An arginine on a helix near the start of the chain stands out at this site, flanked by more basic side chains and a hydrophobic patch. The target is an AraC-family regulatory helix-turn-helix protein from Bacteroidota, possibly just one domain of it, and the binder is a nanobody.

Target: MPVRRCRSIYIKYKVKIIETRLLSSDMRINEMVDEFKFSDESHLNRVFKKYKGMSPSSFRKNELAKFLV

Starting nanobody: QVQLVESGGGLVQSGDSLRLSCTASGRTIRDLDLGWYRQAPGKRRELVADIDDDGDTYYADSVKGRFTISRDNTKDTVYLQMNSLKPEDTAVYYCNAQDLVLNLLYWGKGTQVTVSS

The predicted pose of the binder on its target:
């Protein structure tokens, strides 16, 4: 497998971990920036949006909304 | 030992152009996300532009249409072409690189850009 395809798979996995943190905790976006060594919150948001199609905040809001009555 | 070294800064007049370069040593940039940040006196460091390993770019609103980020992976260099410079572009410009797989973050020392009116 080419190195660039392996890199893409690793980044998708990292994004999946971030997704899990968004749903399983109250962790703020800037705390994940520090944990995952993104350059800043904007960088994390762009990477997440590239792979998930929406911002981390929108993703958390959309997923939590499915439990509202 | 990985190092980022910026060059191309200087004193110019309003309306002029400058091209900044940032060259990596100690590793290739092929797998890195790269960016330019700037910090003016008394202000926070702010994103100017970045470019990912696929070549996708992003620009701050304040520079959109005037600045262009590019990368040359064969020279391990990222560039910032700055056109139509304004006094508010005066700042120290920093190169940044991020390895999203290894969770490594690199910063350059900065290069001064001063735009006189």
């Amino acid at each position: 497998m080419p190195v660039r395809r392996c890199r893409s798979i690793y980044i998708k996995y990292k994004v999946k971990i971030i997704e899990t943190r968004l749903l399983s905790s109250d962790m703020r976006i800037n705390e994940m920036v520090d944990e995952f060594k993104f350059s800043d919150e904007s960088h994390l948001n762009r990477v997440f949006k590239k792979y998930k199609g929406m911002s981390p905040s929108s993703f958390r809001k959309n997923e939590l909304a499915k439990f509202l009555v | 030992q990985v190092q980022l070294v910026e060059s191309g800064g200087g004193l110019v007049q309003s309306g002029d152009s400058l091209r900044l370069s940032c060259t990596a040593s100690g590793r290739t940039i092929r797998d890195l996300d790269l960016g330019w940040y700037r910090q003016a006196p008394g202000k926070r460091r702010e994103l100017v532009a970045d470019i990912d390993d696929d070549g996708d770019t992003y620009y701050a609103d304040s520079v959109k249409g005037r600045f262009t980020i590019s990368r040359d992976n064969t020279k391990d260099t990222v560039y910032l072409q700055m056109n139509s410079l304004k006094p508010e572009d005066t700042a120290v410009y920093y190169c940044n690189a991020q390895d999203l797989v290894l969770n490594l973050l690199y910063w350059g020392k900065g290069t001064q850009v001063t735009v006189s009116s």

Every structure and outcome here is computed, not measured. Numbering runs sequentially along each chain, with no antibody scheme, and that arginine is the target's Arg7. Each round makes substitutions in the reference, the best design so far, which is initially the starting nanobody.

Q: Are D52Y, D53N and Y58W predicted to raise, lower or preserve binding?

A: Lower it. In CDR2 of the reference, Asp52 forms a salt bridge with the target's Lys50, Asp53 pairs with its Arg4 and Arg7, and Tyr58 lies against its Arg46. The variant has no reliable pose. Removing negative charge beside a basic surface is a plausible cause, though the bulkier tryptophan may contribute.

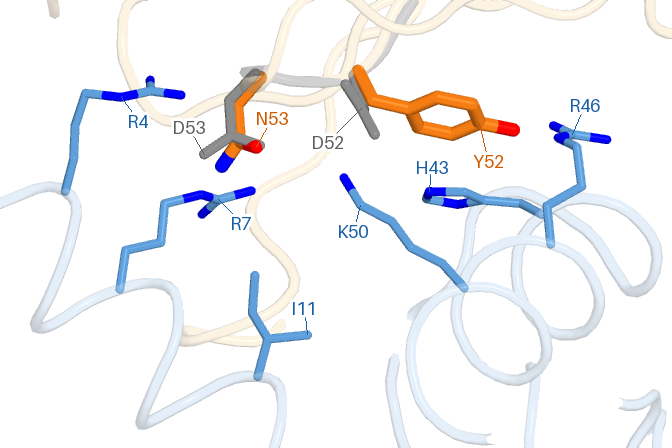
D52Y and D53N, overlaid on the reference pose near Arg4, Arg7 and Lys50, with old side chains gray, new ones orange and target residues blue. The close-ups each come from a single predicted structure, whose polar contacts are dashed; the description keeps to bonds found in a majority of the models.

Q: Could D33S, N96M and L100P weaken the modelled interaction?

A: Yes, they likely weaken it. Asp33 in CDR1 engages the target's Arg7 and His43, and Asn96 in CDR3 hydrogen-bonds to its Ser39. Nearby Leu100 nestles against the target's Ile11, Phe38 and Val47, with a backbone hydrogen bond to Lys14. The variant cannot be placed with confidence. Proline could distort the loop, but each substitution removes something potentially useful.

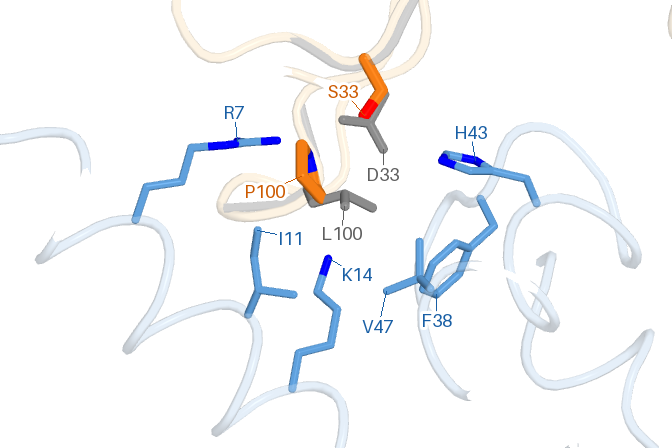
L100P and D33S, overlaid on the reference pose near Arg7, Ile11, Phe38 and His43.

Q: Could you tell me whether D31E and D52Y improve predicted affinity?

A: No, it drops, and the pose becomes uncertain. Asp31 in CDR1 hydrogen-bonds to the target's Arg7 through the backbone, which glutamate could also do. Tyrosine cannot replace Asp52's salt bridge to Lys50, making D52Y the likelier culprit.

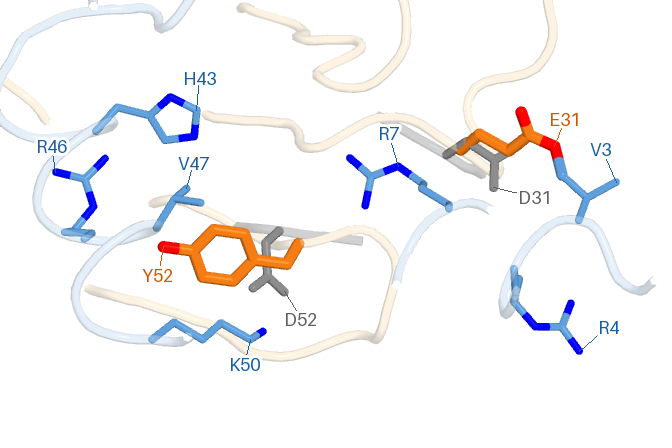
D31E and D52Y beside the target's Arg4, Arg7 and Lys50.

Q: Tell me plainly: are L32E and Y58F expected to help or harm binding?

A: Neither, really. Leu32 in CDR1 only grazes the target's Arg7, and glutamate there finds no lasting partner. Phe58 rests on Arg46 as tyrosine does, suggesting the hydroxyl is dispensable. Elsewhere, the binder's Asp31 gains a salt bridge to Arg4 while Asp56 loses its own to Lys50. The reference stays.

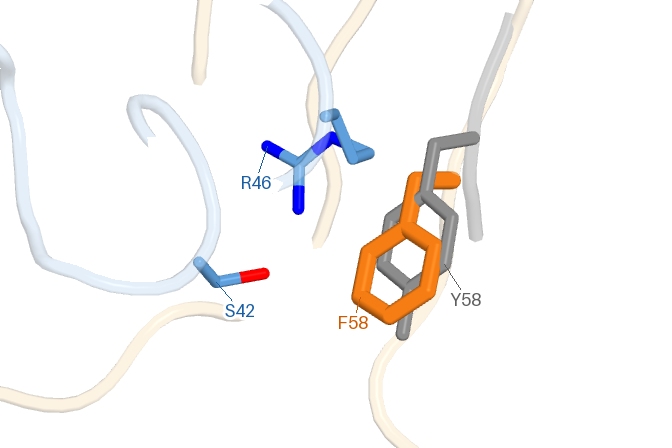
Y58F beside the target's Ser42 and Arg46.

Q: Indicate whether D53N, D56Y and Y58L raise, lower or preserve computed binding.

A: They lower it, leaving no trustworthy pose. CDR2 gives up the charges that pair with the target's Arg4, Arg7 and Lys50, along with the ring that covers Arg46. Weaker electrostatic attraction may be responsible, but the substitutions cannot be separated.

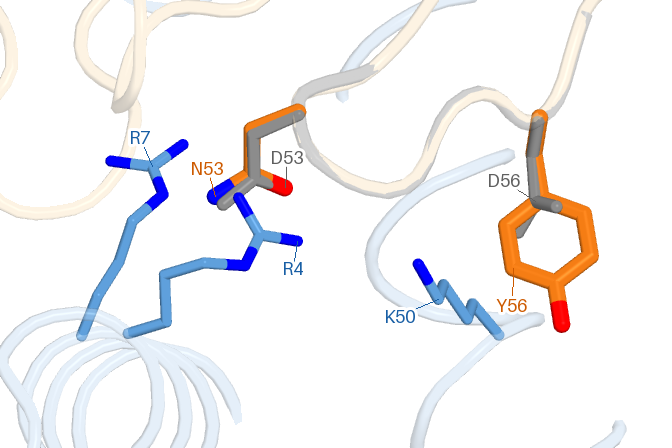
D53N and D56Y, overlaid on the reference pose near Arg4, Arg7 and Lys50.

Q: Could Q98Y, L100E and V101L, all in CDR3, weaken predicted binding?

A: Yes, they probably do. Gln98 hydrogen-bonds to the backbone of the target's Lys37 and touches Phe38 and His43, while Val101 leans on Arg7 and Tyr10. No convincing pose emerges for the variant. Glutamate in Leu100's hydrophobic niche would be costly to bury, and the larger residues at 98 and 101 may crowd the site.

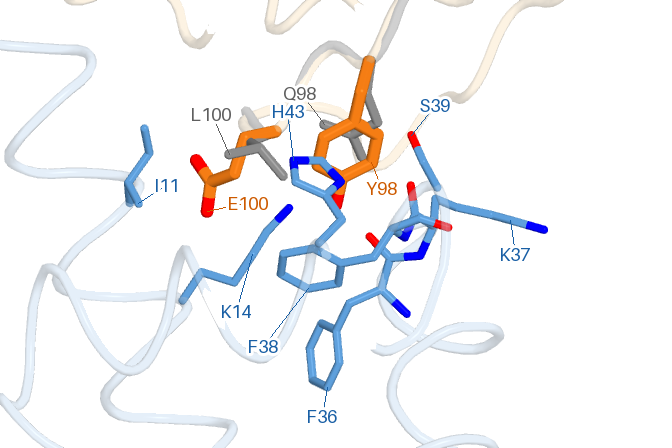
L100E and Q98Y, overlaid on the reference pose near Ile11, Lys37, Phe38 and His43.

Q: Do D31T, Y58R and L105A improve the modelled affinity?

A: No, it holds about steady. Thr31 keeps the backbone bond to the target's Arg7. Arg58 hydrogen-bonds to its Ser42 but sits near the like-charged Arg46, effects that may offset each other. Ala105 in CDR3 gives up leucine's contact with Ser39, whose hydrogen bond shifts from the binder's Asn96 to framework Tyr37. Nothing is carried forward.

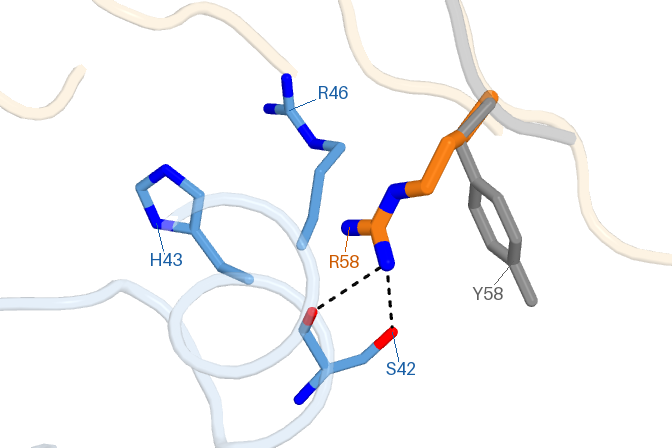
Y58R beside the target's Ser42, His43 and Arg46.

Q: Do Y58R and D99N help or harm predicted binding?

A: They harm it, and the pose is unresolved. Arg58, beside the target's Arg46, is tolerated in the previous round, so suspicion falls on D99N in CDR3. Asp99 merely brushes Arg7, so direct contacts explain little; its charge or an effect on loop shape may matter.

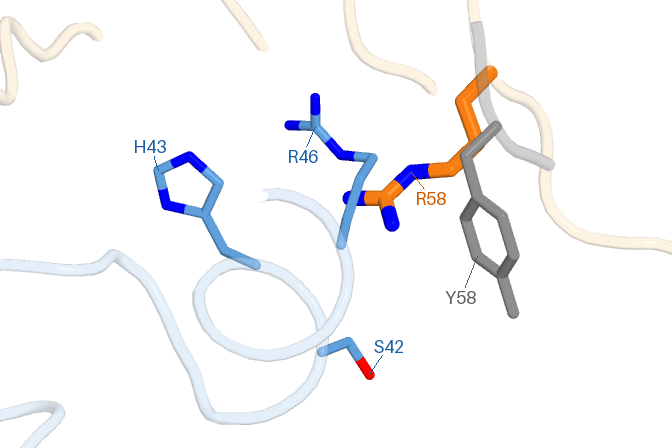
Y58R near the target's Ser42 and Arg46.

Q: Should D54E, D99S and V101L raise, lower or preserve modelled binding?

A: Lower it. In the reference, Asp54 in CDR2 bridges the target's Arg4 and Lys50, and Val101 fits against Arg7 and Tyr10. The variant has no dependable pose. Glutamate keeps the charge at 54, while losing Asp99 and enlarging Val101 each echo an earlier setback, making them the stronger suspects.

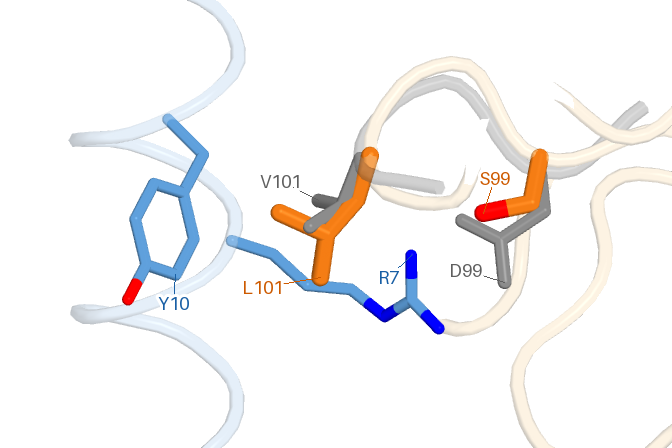
V101L and D99S beside the target's Arg7 and Tyr10.

Q: Could D56Y and L100I weaken the computed interaction?

A: Yes, that is likely, and the binder's placement becomes unclear. Tyr56 cannot form a salt bridge with the target's Lys50. Isoleucine remains hydrophobic but branches closer to the backbone than leucine, so it may fit less well against Ile11, Phe38 and Val47. Either could account for the drop.

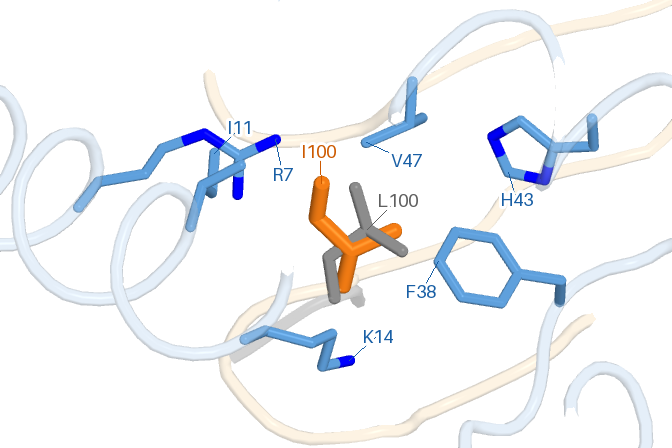
L100I among the target's Ile11, Phe38 and Val47.

Q: I'd be obliged to know whether D31P, L100Y and L105V improve predicted affinity.

A: No, it falls, with no credible pose. Proline may bend the CDR1 backbone that binds the target's Arg7, and tyrosine may be too large for Leu100's niche beside Phe38. Position 105, next to Ser39, has already tolerated alanine and seems less suspect.

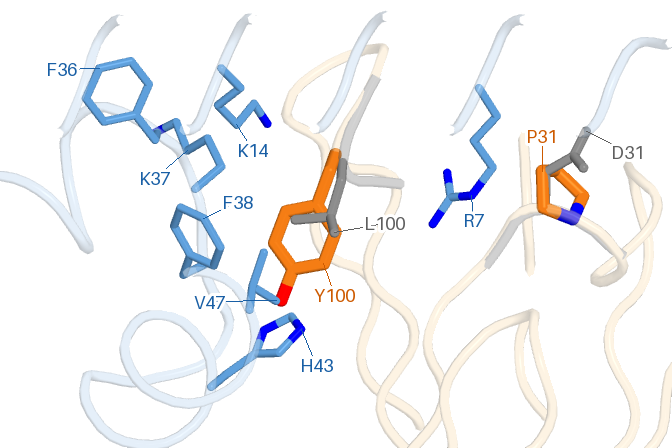
L100Y and D31P, overlaid on the reference pose near Arg7, Phe38 and Val47.

Q: Plainly, are D31E and L32F predicted to help or harm binding?

A: Neither. Glu31 keeps the backbone bond to the target's Arg7 and touches its Val3, while Phe32 scarcely reaches Arg7. The reference is unchanged, and this tolerance of D31E strengthens the case against D52Y in round three.

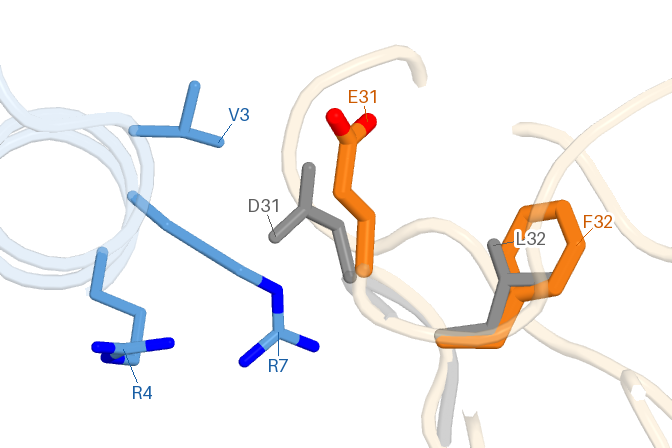
D31E and L32F beside the target's Val3, Arg4 and Arg7.

Q: Indicate whether V101T and N103R raise, lower or preserve predicted binding.

A: They lower it, and no firm pose is found. Asn103 in CDR3 hydrogen-bonds to the target's Lys14 and rests against Lys37, so arginine there probably meets repulsion. Threonine also puts a hydroxyl into Val101's contact with Arg7 and Tyr10.

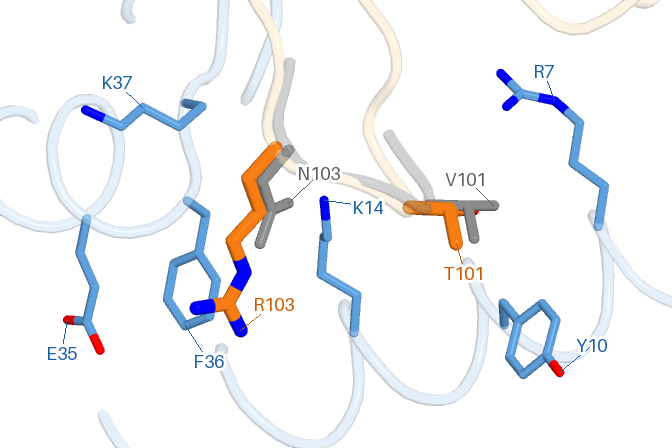
N103R and V101T, overlaid on the reference pose near Tyr10, Lys14 and Lys37.

Q: Could L32Y and D50S weaken the modelled interaction?

A: Unlikely; it should stay similar. Tyr32 makes no persistent contact, and Ser50 in CDR2 replaces a salt bridge to the target's Arg46 with a hydrogen bond. Arg7 exchanges the binder's Asp33 for Asp31 and Asp99 as charge partners, which may compensate. The reference stands.

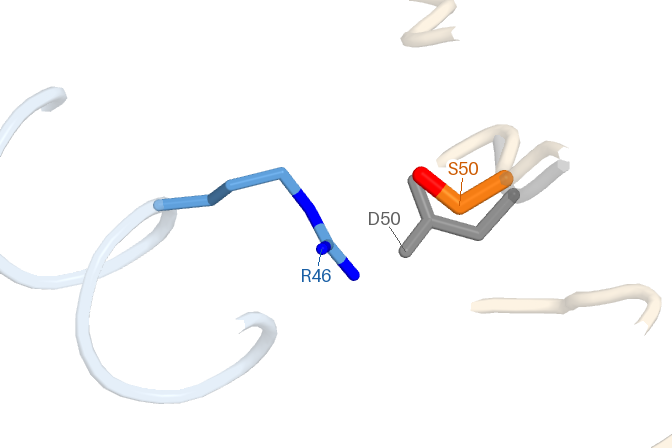
D50S beside the target's Arg46.

Q: Could you say whether D53Y, Y58H and Q98V improve predicted affinity?

A: Yes, it improves greatly. Tyr53 gives up the salt bridges to the target's Arg4 and Arg7, but packs against Arg7 and Ile11, hydrogen-bonds to Tyr51 and binds Arg4 through the backbone. His58 still rests on Arg46. Val98 loses the bond to Lys37 and settles against Ser39 and His43. Meanwhile, the binder's Asp99 pairs with Arg7 and Leu100 reaches His43.

Closer hydrophobic packing may explain the gain, though no substitution can take sole credit. Position 53 evidently can do without its charge. This variant becomes the reference.

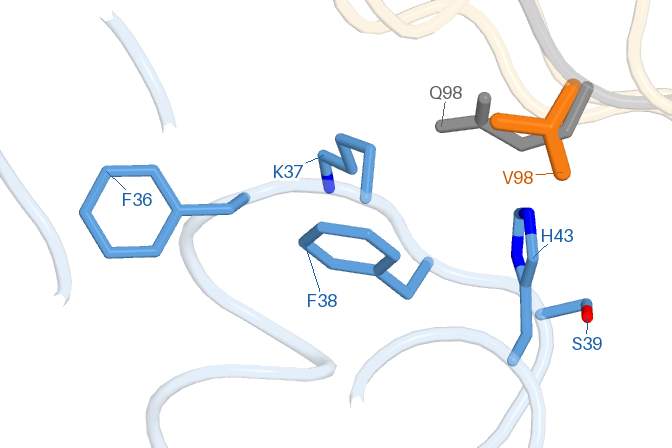
Q98V beside the target's Lys37, Phe38, Ser39 and His43.

Q: Tell me plainly whether D54E and N103D are expected to help or harm binding.

A: They help. Glu54 keeps the salt bridge to the target's Lys50 but loses the one to Arg4. Asp103 turns a hydrogen bond with Lys14 into a salt bridge and still touches Lys37. A negative charge between lysines is a plausible source of the gain, consistent with the setback involving N103R, though neither is tested alone. Both new substitutions are kept.

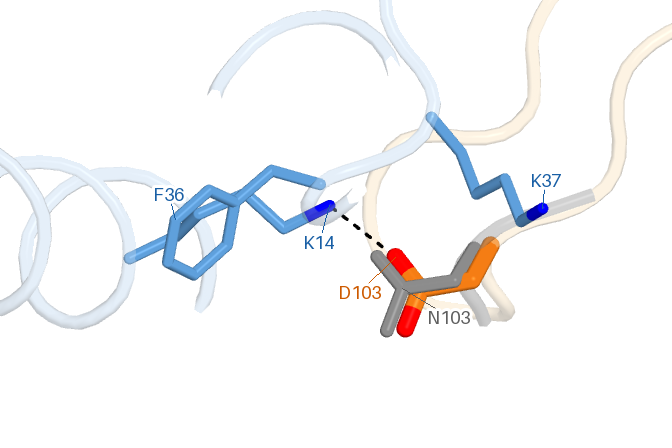
N103D beside the target's Lys14 and Lys37.

The best design overall carries D53Y, D54E, Y58H, Q98V and N103D. Its predicted binding is far better than the start's, with moderate confidence in the modelled interface.

Final nanobody: QVQLVESGGGLVQSGDSLRLSCTASGRTIRDLDLGWYRQAPGKRRELVADIDYEGDTHYADSVKGRFTISRDNTKDTVYLQMNSLKPEDTAVYYCNAVDLVLDLLYWGKGTQVTVSS

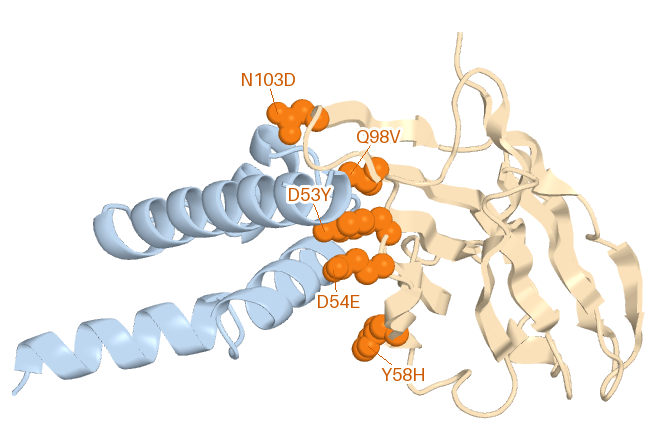
The final complex, with the target pale blue, the binder pale orange and side chains that differ from the start as orange spheres.

The predictions favor acidic side chains around a compact hydrophobic center. Binder positions 52, 54 and 56 face the target's Lys50, 31 and 99 pair with Arg7, and 103 meets Lys14. In the center, Leu100 sits on Ile11, Phe38 and Val47, flanked by Val98 and Val101, while tyrosine at 53 covers Arg7 and Ile11. Polar Asp33, Tyr37 and Asn96 supply hydrogen bonds to His43, Asp40 and Ser39. Positions 32, 50, 58 and 105 appear more forgiving.

The predictions argue against replacing Leu100 or Val101, removing the charge at 52, 56 or 99, and placing arginine at 103 or proline at 31. Those cautions are inferences, since each substitution is tried only alongside others.